Q: How does a nanobody grip a mostly helical surface where nonpolar side chains lie among charged ones, many of them acidic? The target is a Bacillales protein containing a methylated-DNA-[protein]-cysteine S-methyltransferase DNA binding domain.

Target: MTPFTERVIQLIQNIPEGKVATYGQIASLAGSPRAARQVVRILHSMSKKYQLPWHRVINAQGKIGLKDEQSYYEQLMRLEAEGIAFGQHDWIDLEIFQWKTDKDRC

Starting nanobody: QWQLVESGGGLVQAGGSLRLSCTASGFTFSKYAFGWYRQTAGNEREWVAFIRASGRAHYADSVKGRFTISRDNAKNTVYLQMNSLKPEDTAVYYCATADASSITDLSWGQGTPVTVSS

A: It has to cover the nonpolar groups while leaving the charges with partners or water. Every structure and outcome here is a computed prediction, untested by experiment. Numbering runs sequentially along each chain, without an antibody scheme. Changes are always in the binder, and each candidate is made from and compared with the parent, the best design so far.

Q: Binder Arg52 in CDR2 touches target Leu76 and forms salt bridges with Glu80 and Asp90. What does p.Arg52Leu do?

A: It is disfavored by the calculation. Leucine still meets target Leu76 but cannot pair with the acids. Binder Arg56 picks up Asp90 and binder Ala53 gains a backbone hydrogen bond to Glu80, apparently too little compensation.

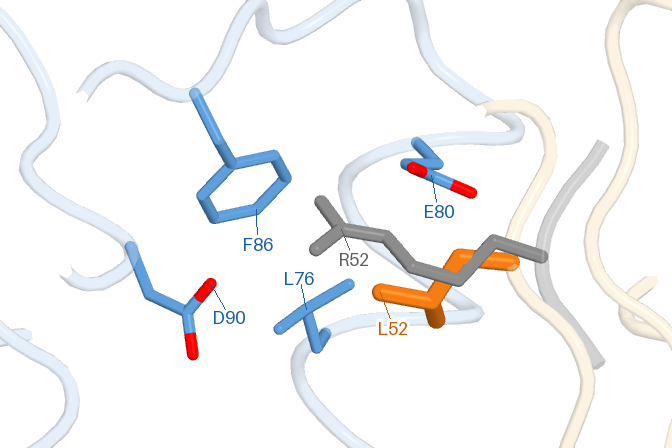
The p.Arg52Leu change, old side chain gray and new orange, with target Leu76, Glu80, Phe86 and Asp90 in blue. In every panel, a dashed line is a polar contact in that particular model; the description keeps to bonds found in a majority of the models.

Q: And p.Thr104Tyr in CDR3? The threonine touches target Gln51 and makes a backbone hydrogen bond to Arg78.

A: A predicted gain makes this the parent. Tyrosine keeps the bond and reaches target Ser47, Lys48 and Trp54 as well as Gln51, so broader packing probably helps.

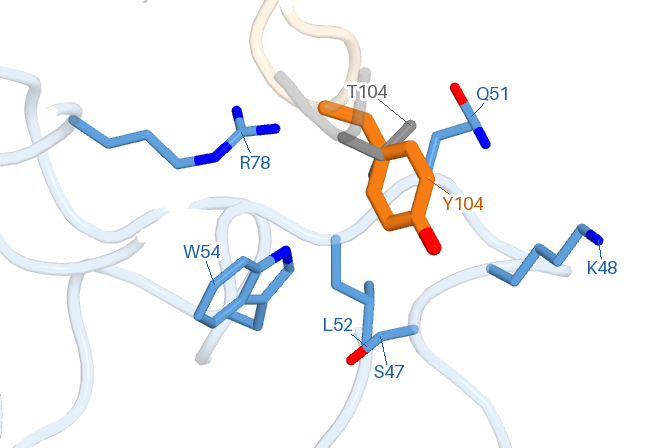
The p.Thr104Tyr change with target Ser47, Lys48, Gln51, Trp54 and Arg78.

Q: What about p.Lys31His and p.Tyr32Phe in CDR1, with p.Asp105Glu in CDR3? Tyr32 rests on target Ala81, while Lys31 grazes target Glu80, and Asp105 target Gln51 and Arg78.

A: The prediction is essentially unchanged, and the parent stays. Phe32 keeps the alanine contact, suggesting the hydroxyl is dispensable. His31 has no lasting partner, and Glu105 remains peripheral.

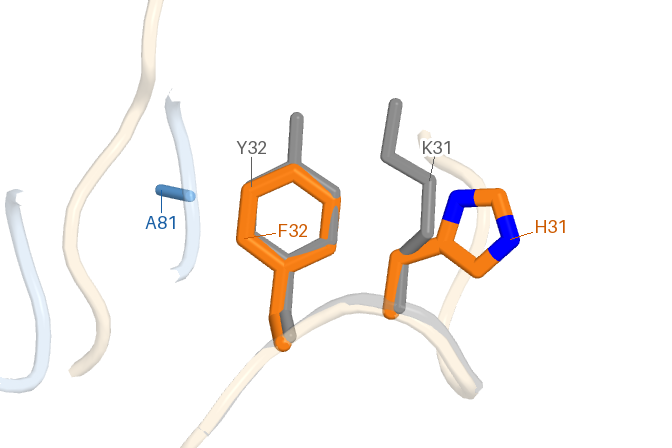
The p.Tyr32Phe and p.Lys31His changes with target Ala81.

Q: Another candidate combines p.Phe50Met, p.Ala53Ile and p.Ser102Pro. In CDR2, Phe50 covers target Tyr73, Leu76 and Met77, and Ala53 brushes target Glu80; Ser102 in CDR3 has no regular contact.

A: The calculation favors it, and all three carry forward. Met50 keeps target Tyr73 and Met77, Ile53 adds packing and a backbone hydrogen bond with target Glu80, and Pro102 stays unengaged. Binder Leu106 gains target Met77, though CDR3 releases target Ser47, Lys48 and Pro53. A closer fit along the helix may explain the gain, but no change is isolated.

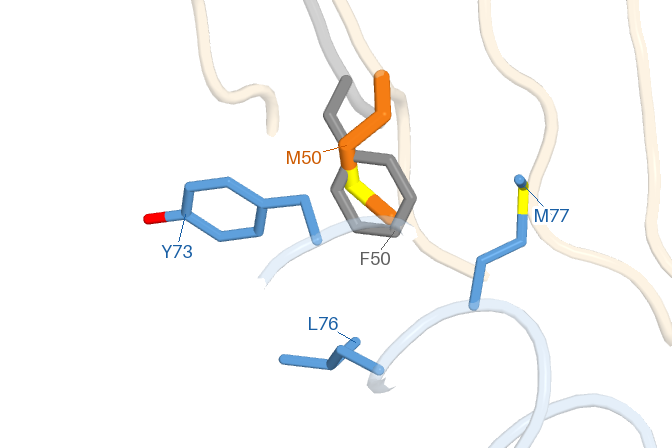
The p.Phe50Met change with target Tyr73, Leu76 and Met77.

Q: How do p.Tyr32His, p.Ala96Ile and p.Ile103Thr fare? Tyr32 lies against target Ala81; in CDR3, Ala96 skims target Met77 and Ile103 now lacks a partner.

A: They give a predicted loss. Ile96 presses on target Met77, but binder Leu106 loses that contact, His32 hardly reaches Ala81, and Thr103 stays free. The added bulk might displace useful packing.

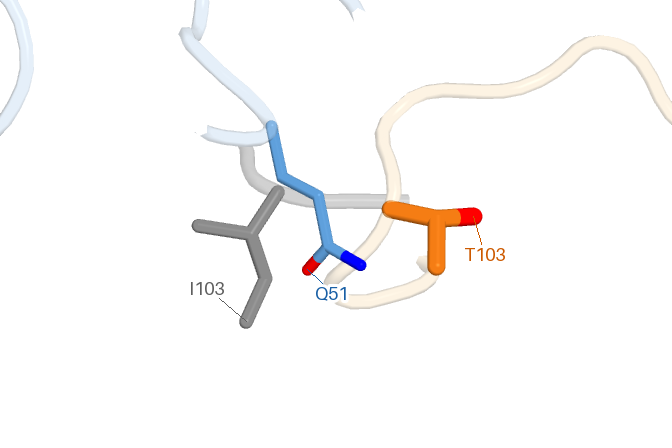
The p.Ile103Thr change with target Gln51.

Q: What of p.Arg52Gly, p.Thr97Ile and p.Ser101Leu? Arg52 holds both target acids; in CDR3, Thr97 grazes target Met77 and Ser101 contacts nothing consistently.

A: The predicted loss is large. The model cannot place the binder reliably, so new contacts are unknown. Losing the arginine is a plausible cause, though its companions may contribute.

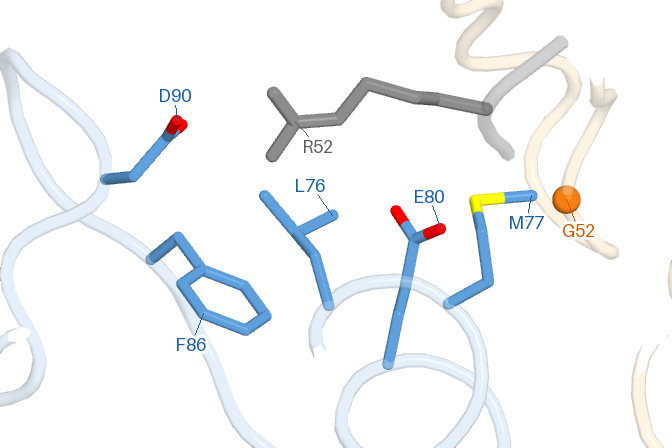
The p.Arg52Gly change with target Leu76, Met77, Glu80 and Asp90.

Q: And p.Ala100Leu alone? This CDR3 alanine lightly touches target Glu17, Ala81 and Glu82.

A: It comes out about level and is not kept. Leucine finds no stable contact, while binder Asp99 now sits near the like charges of target Glu17 and Glu82.

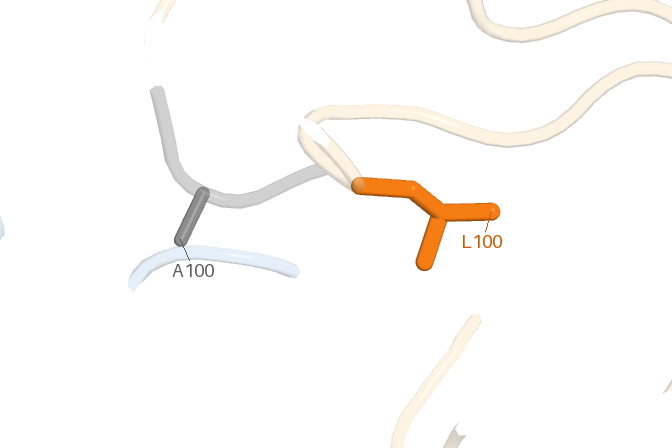
The p.Ala100Leu change, with the old binder overlaid on the new pose and no target residue near enough to draw.

Q: Suppose p.Tyr32His and p.Ala100Leu join p.Tyr104Leu. Tyr32 meets target Ala81, Ala100 is marginal, and Tyr104 retains its backbone bond to target Arg78.

A: This candidate is favored and becomes the parent. Leu104 keeps the bond and settles against target Pro53. His32 only grazes target Ala81, which binder Asp99 now covers, and Leu100 stays unengaged. The nonpolar contact with proline is a reasonable explanation, but the credit belongs to the combination.

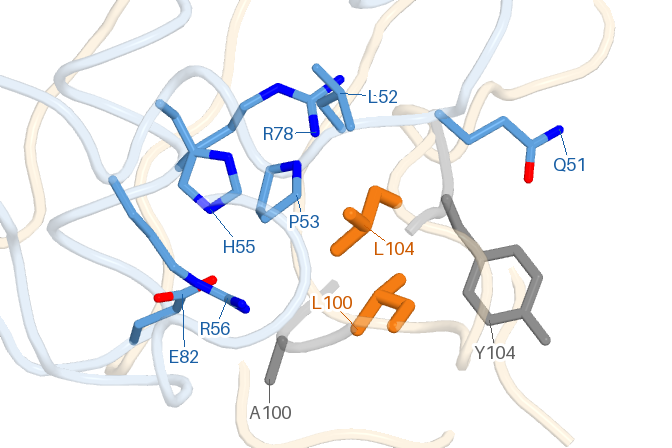
The p.Tyr104Leu and p.Ala100Leu changes with target Gln51, Pro53, Arg78 and Glu82.

Q: Binder Leu106 in CDR3 lies against target Glu74, Met77 and Arg78. What happens with p.Leu106Tyr?

A: The calculation strongly disfavors it. Tyrosine makes no lasting contact, the binder shifts, and its Arg52 loses the salt bridge to target Asp90. The ring probably does not fit where leucine does.

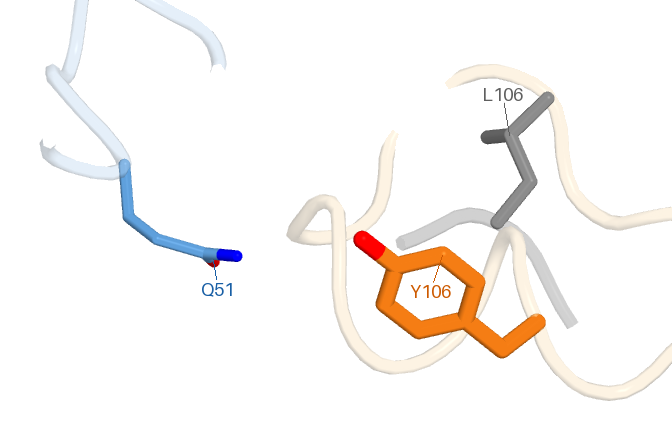
The p.Leu106Tyr change with target Gln51, the old binder overlaid on the new pose.

Q: How does p.Arg52Leu behave in this parent, where arginine touches target Leu76 and Glu80 and pairs with Asp90?

A: Here it brings a large predicted loss. Of those contacts, only Leu76 survives. As a lone change, it points to the value of arginine's reach and positive charge.

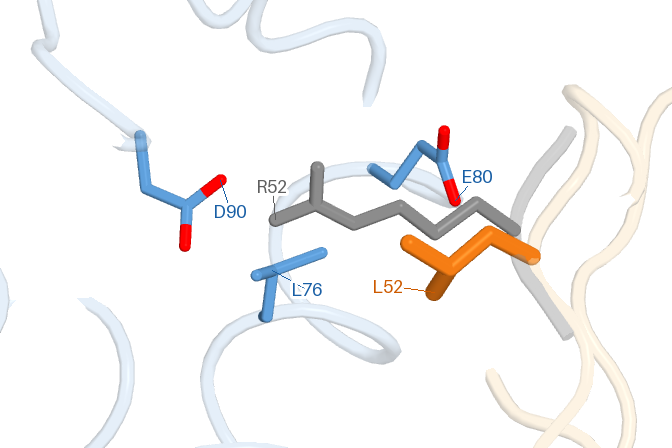
The p.Arg52Leu change with target Leu76, Glu80 and Asp90.

Q: And p.Phe34Tyr, p.Arg52His and p.Leu106Ile? Phe34 in CDR1 brushes target Met77, while Arg52 and Leu106 have the parent contacts just described.

A: Together they are strongly disfavored. His52 hydrogen-bonds to both target acids but forms no salt bridge, Ile106 keeps only target Glu74, and Tyr34 stays marginal. Lost charge pairing and poorer packing could both matter.

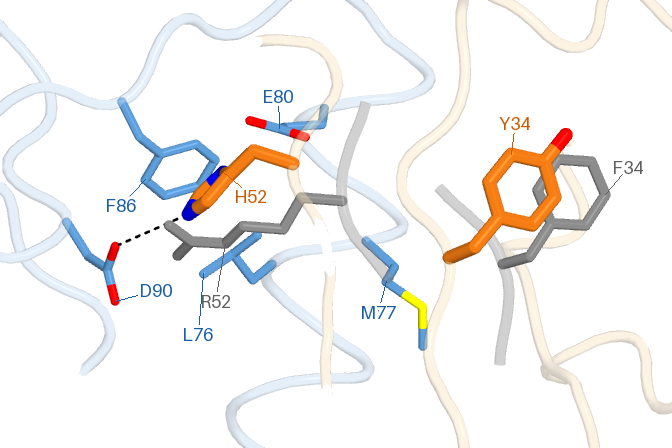
The p.Arg52His and p.Phe34Tyr changes with target Leu76, Met77, Glu80, Phe86 and Asp90.

Q: What about p.Lys31Ser, p.Phe34Lys and p.Leu104Asp? Lys31 skims target Glu80 and Ala81, Phe34 skims target Met77, and Leu104 rests on target Pro53.

A: A large predicted loss follows. Ser31 and Lys34 make little or no contact. Asp104 forms a salt bridge with target Arg56, but leaves Pro53 and approaches negative Glu82. That trade may be costly, and lysine at the normally inward-facing position 34 could disturb the nanobody's core.

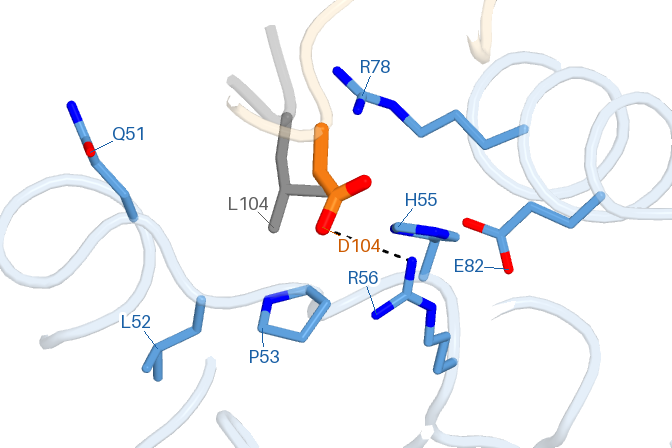
The p.Leu104Asp change with target Pro53, His55, Arg56, Arg78 and Glu82.

Q: Consider p.Met50Phe, p.Pro102Ser and p.Leu104Thr, all starting residues. Met50 touches target Tyr73 and Met77, Pro102 is free, and Leu104 meets target Pro53.

A: The calculation disfavors them. Phe50 regains target Leu76, Ser102 grazes target Arg78, and Thr104 trades target Pro53 for Gln51. Binder Leu106 loses target Met77 and Arg78, which may outweigh the recovered packing.

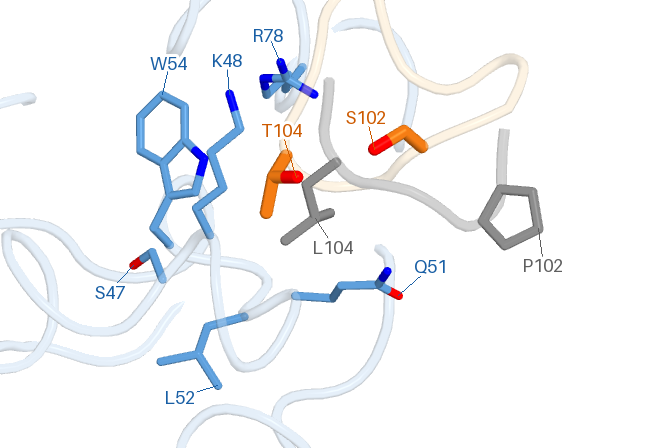
The p.Leu104Thr and p.Pro102Ser changes with target Gln51 and Arg78, the old binder overlaid on the new pose.

Q: Does p.Tyr59Met matter? This CDR2 tyrosine only just reaches target Glu69.

A: The prediction hardly moves, so the parent stands. Methionine is equally peripheral, and a new backbone hydrogen bond between binder Asp61 and target Glu69 brings no evident benefit.

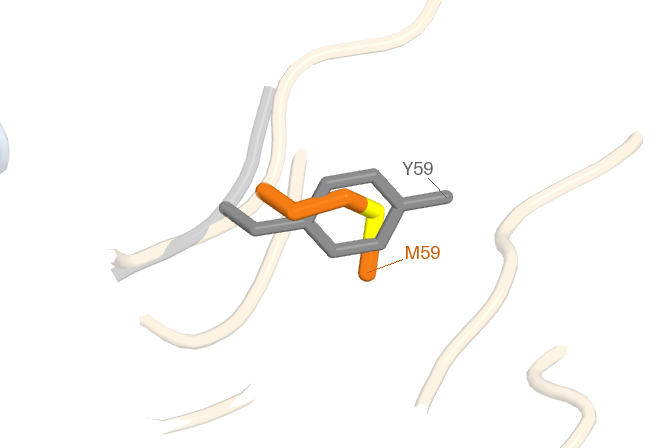
The p.Tyr59Met change, with no target residue near enough to draw.

Q: And p.Phe34His, p.Ile53Leu and p.Leu104Val? Phe34 grazes target Met77; Ile53 and Leu104 touch target Glu80 and Pro53, with backbone bonds to Glu80 and Arg78, respectively.

A: The result is a large predicted loss. Leu53 and Val104 keep the packing, but both backbone bonds vanish, perhaps because altered branching repositions the loops. His34 remains marginal at the interface yet might unsettle the core. A new salt bridge from binder Asp105 to target Arg78 does not compensate.

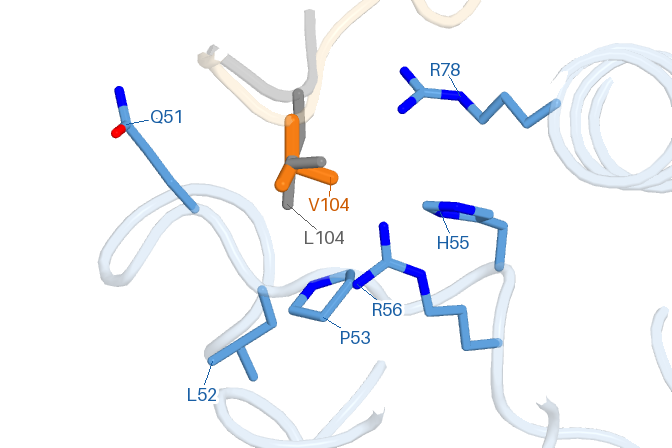
The p.Leu104Val change with target Gln51, Pro53 and Arg78.

Q: What do p.Ala33Phe, p.Asp105Trp and p.Leu106Gln give? Ala33 in CDR1 sits against target Met77, Asp105 brushes target Arg78, and Leu106 touches both and Glu74.

A: They are heavily disfavored, with no dependable placement from which to read contacts. Crowding by the rings or loss of the nonpolar leucine could be responsible.

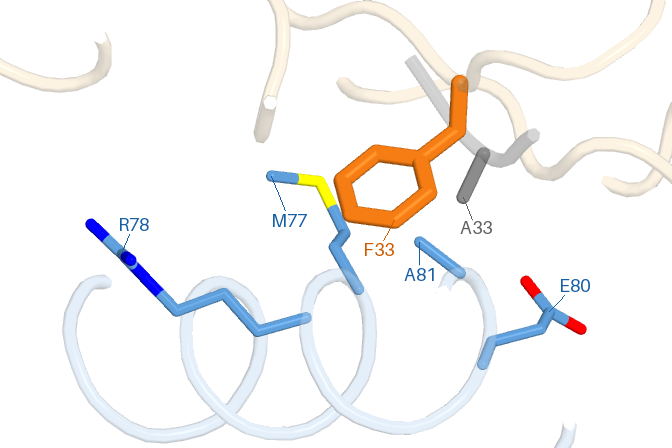
The p.Ala33Phe change with target Met77, Arg78, Glu80 and Ala81.

Q: Which design comes out best overall?

A: The one carrying p.Tyr32His, p.Phe50Met, p.Ala53Ile, p.Ala100Leu, p.Ser102Pro and p.Thr104Leu. It shows a large predicted gain over the start, with a confidently modelled interface.

Its sequence: QWQLVESGGGLVQAGGSLRLSCTASGFTFSKHAFGWYRQTAGNEREWVAMIRISGRAHYADSVKGRFTISRDNAKNTVYLQMNSLKPEDTAVYYCATADLSPILDLSWGQGTPVTVSS

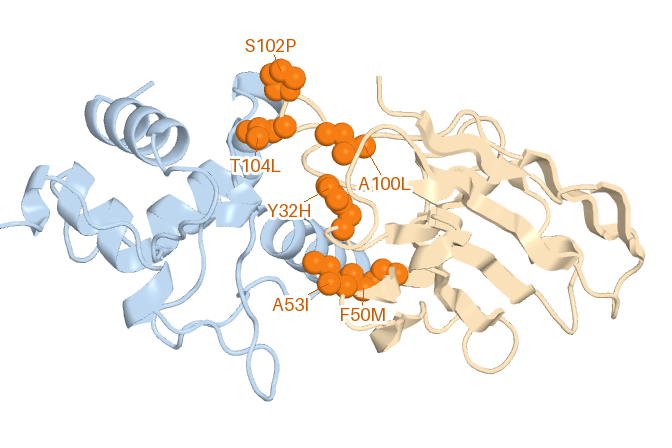
The whole complex, target pale blue and binder pale orange, with side chains that differ from the start as orange spheres.

Q: So what does this target want from a binder?

A: The predictions most clearly favor arginine at binder position 52, facing target Glu80 and Asp90, and leucine at 106, against target Glu74, Met77 and Arg78. Combined changes support nonpolar Met50, Ile53 and Leu104, with backbone bonds to target Glu80 and Arg78 preserved. Binder Trp47 and His58, never varied, hold target Tyr73, and small Ala33 fits against target Met77. Peripheral binder positions 59 and 100 tolerate the changes tried.

The calculations argue against removing the charge at 52 or putting tyrosine at 106 and, less directly, against an acid at 104, bulk at 33 or replacing Phe34. A new salt bridge elsewhere does not appear to make up for disturbing the central contacts.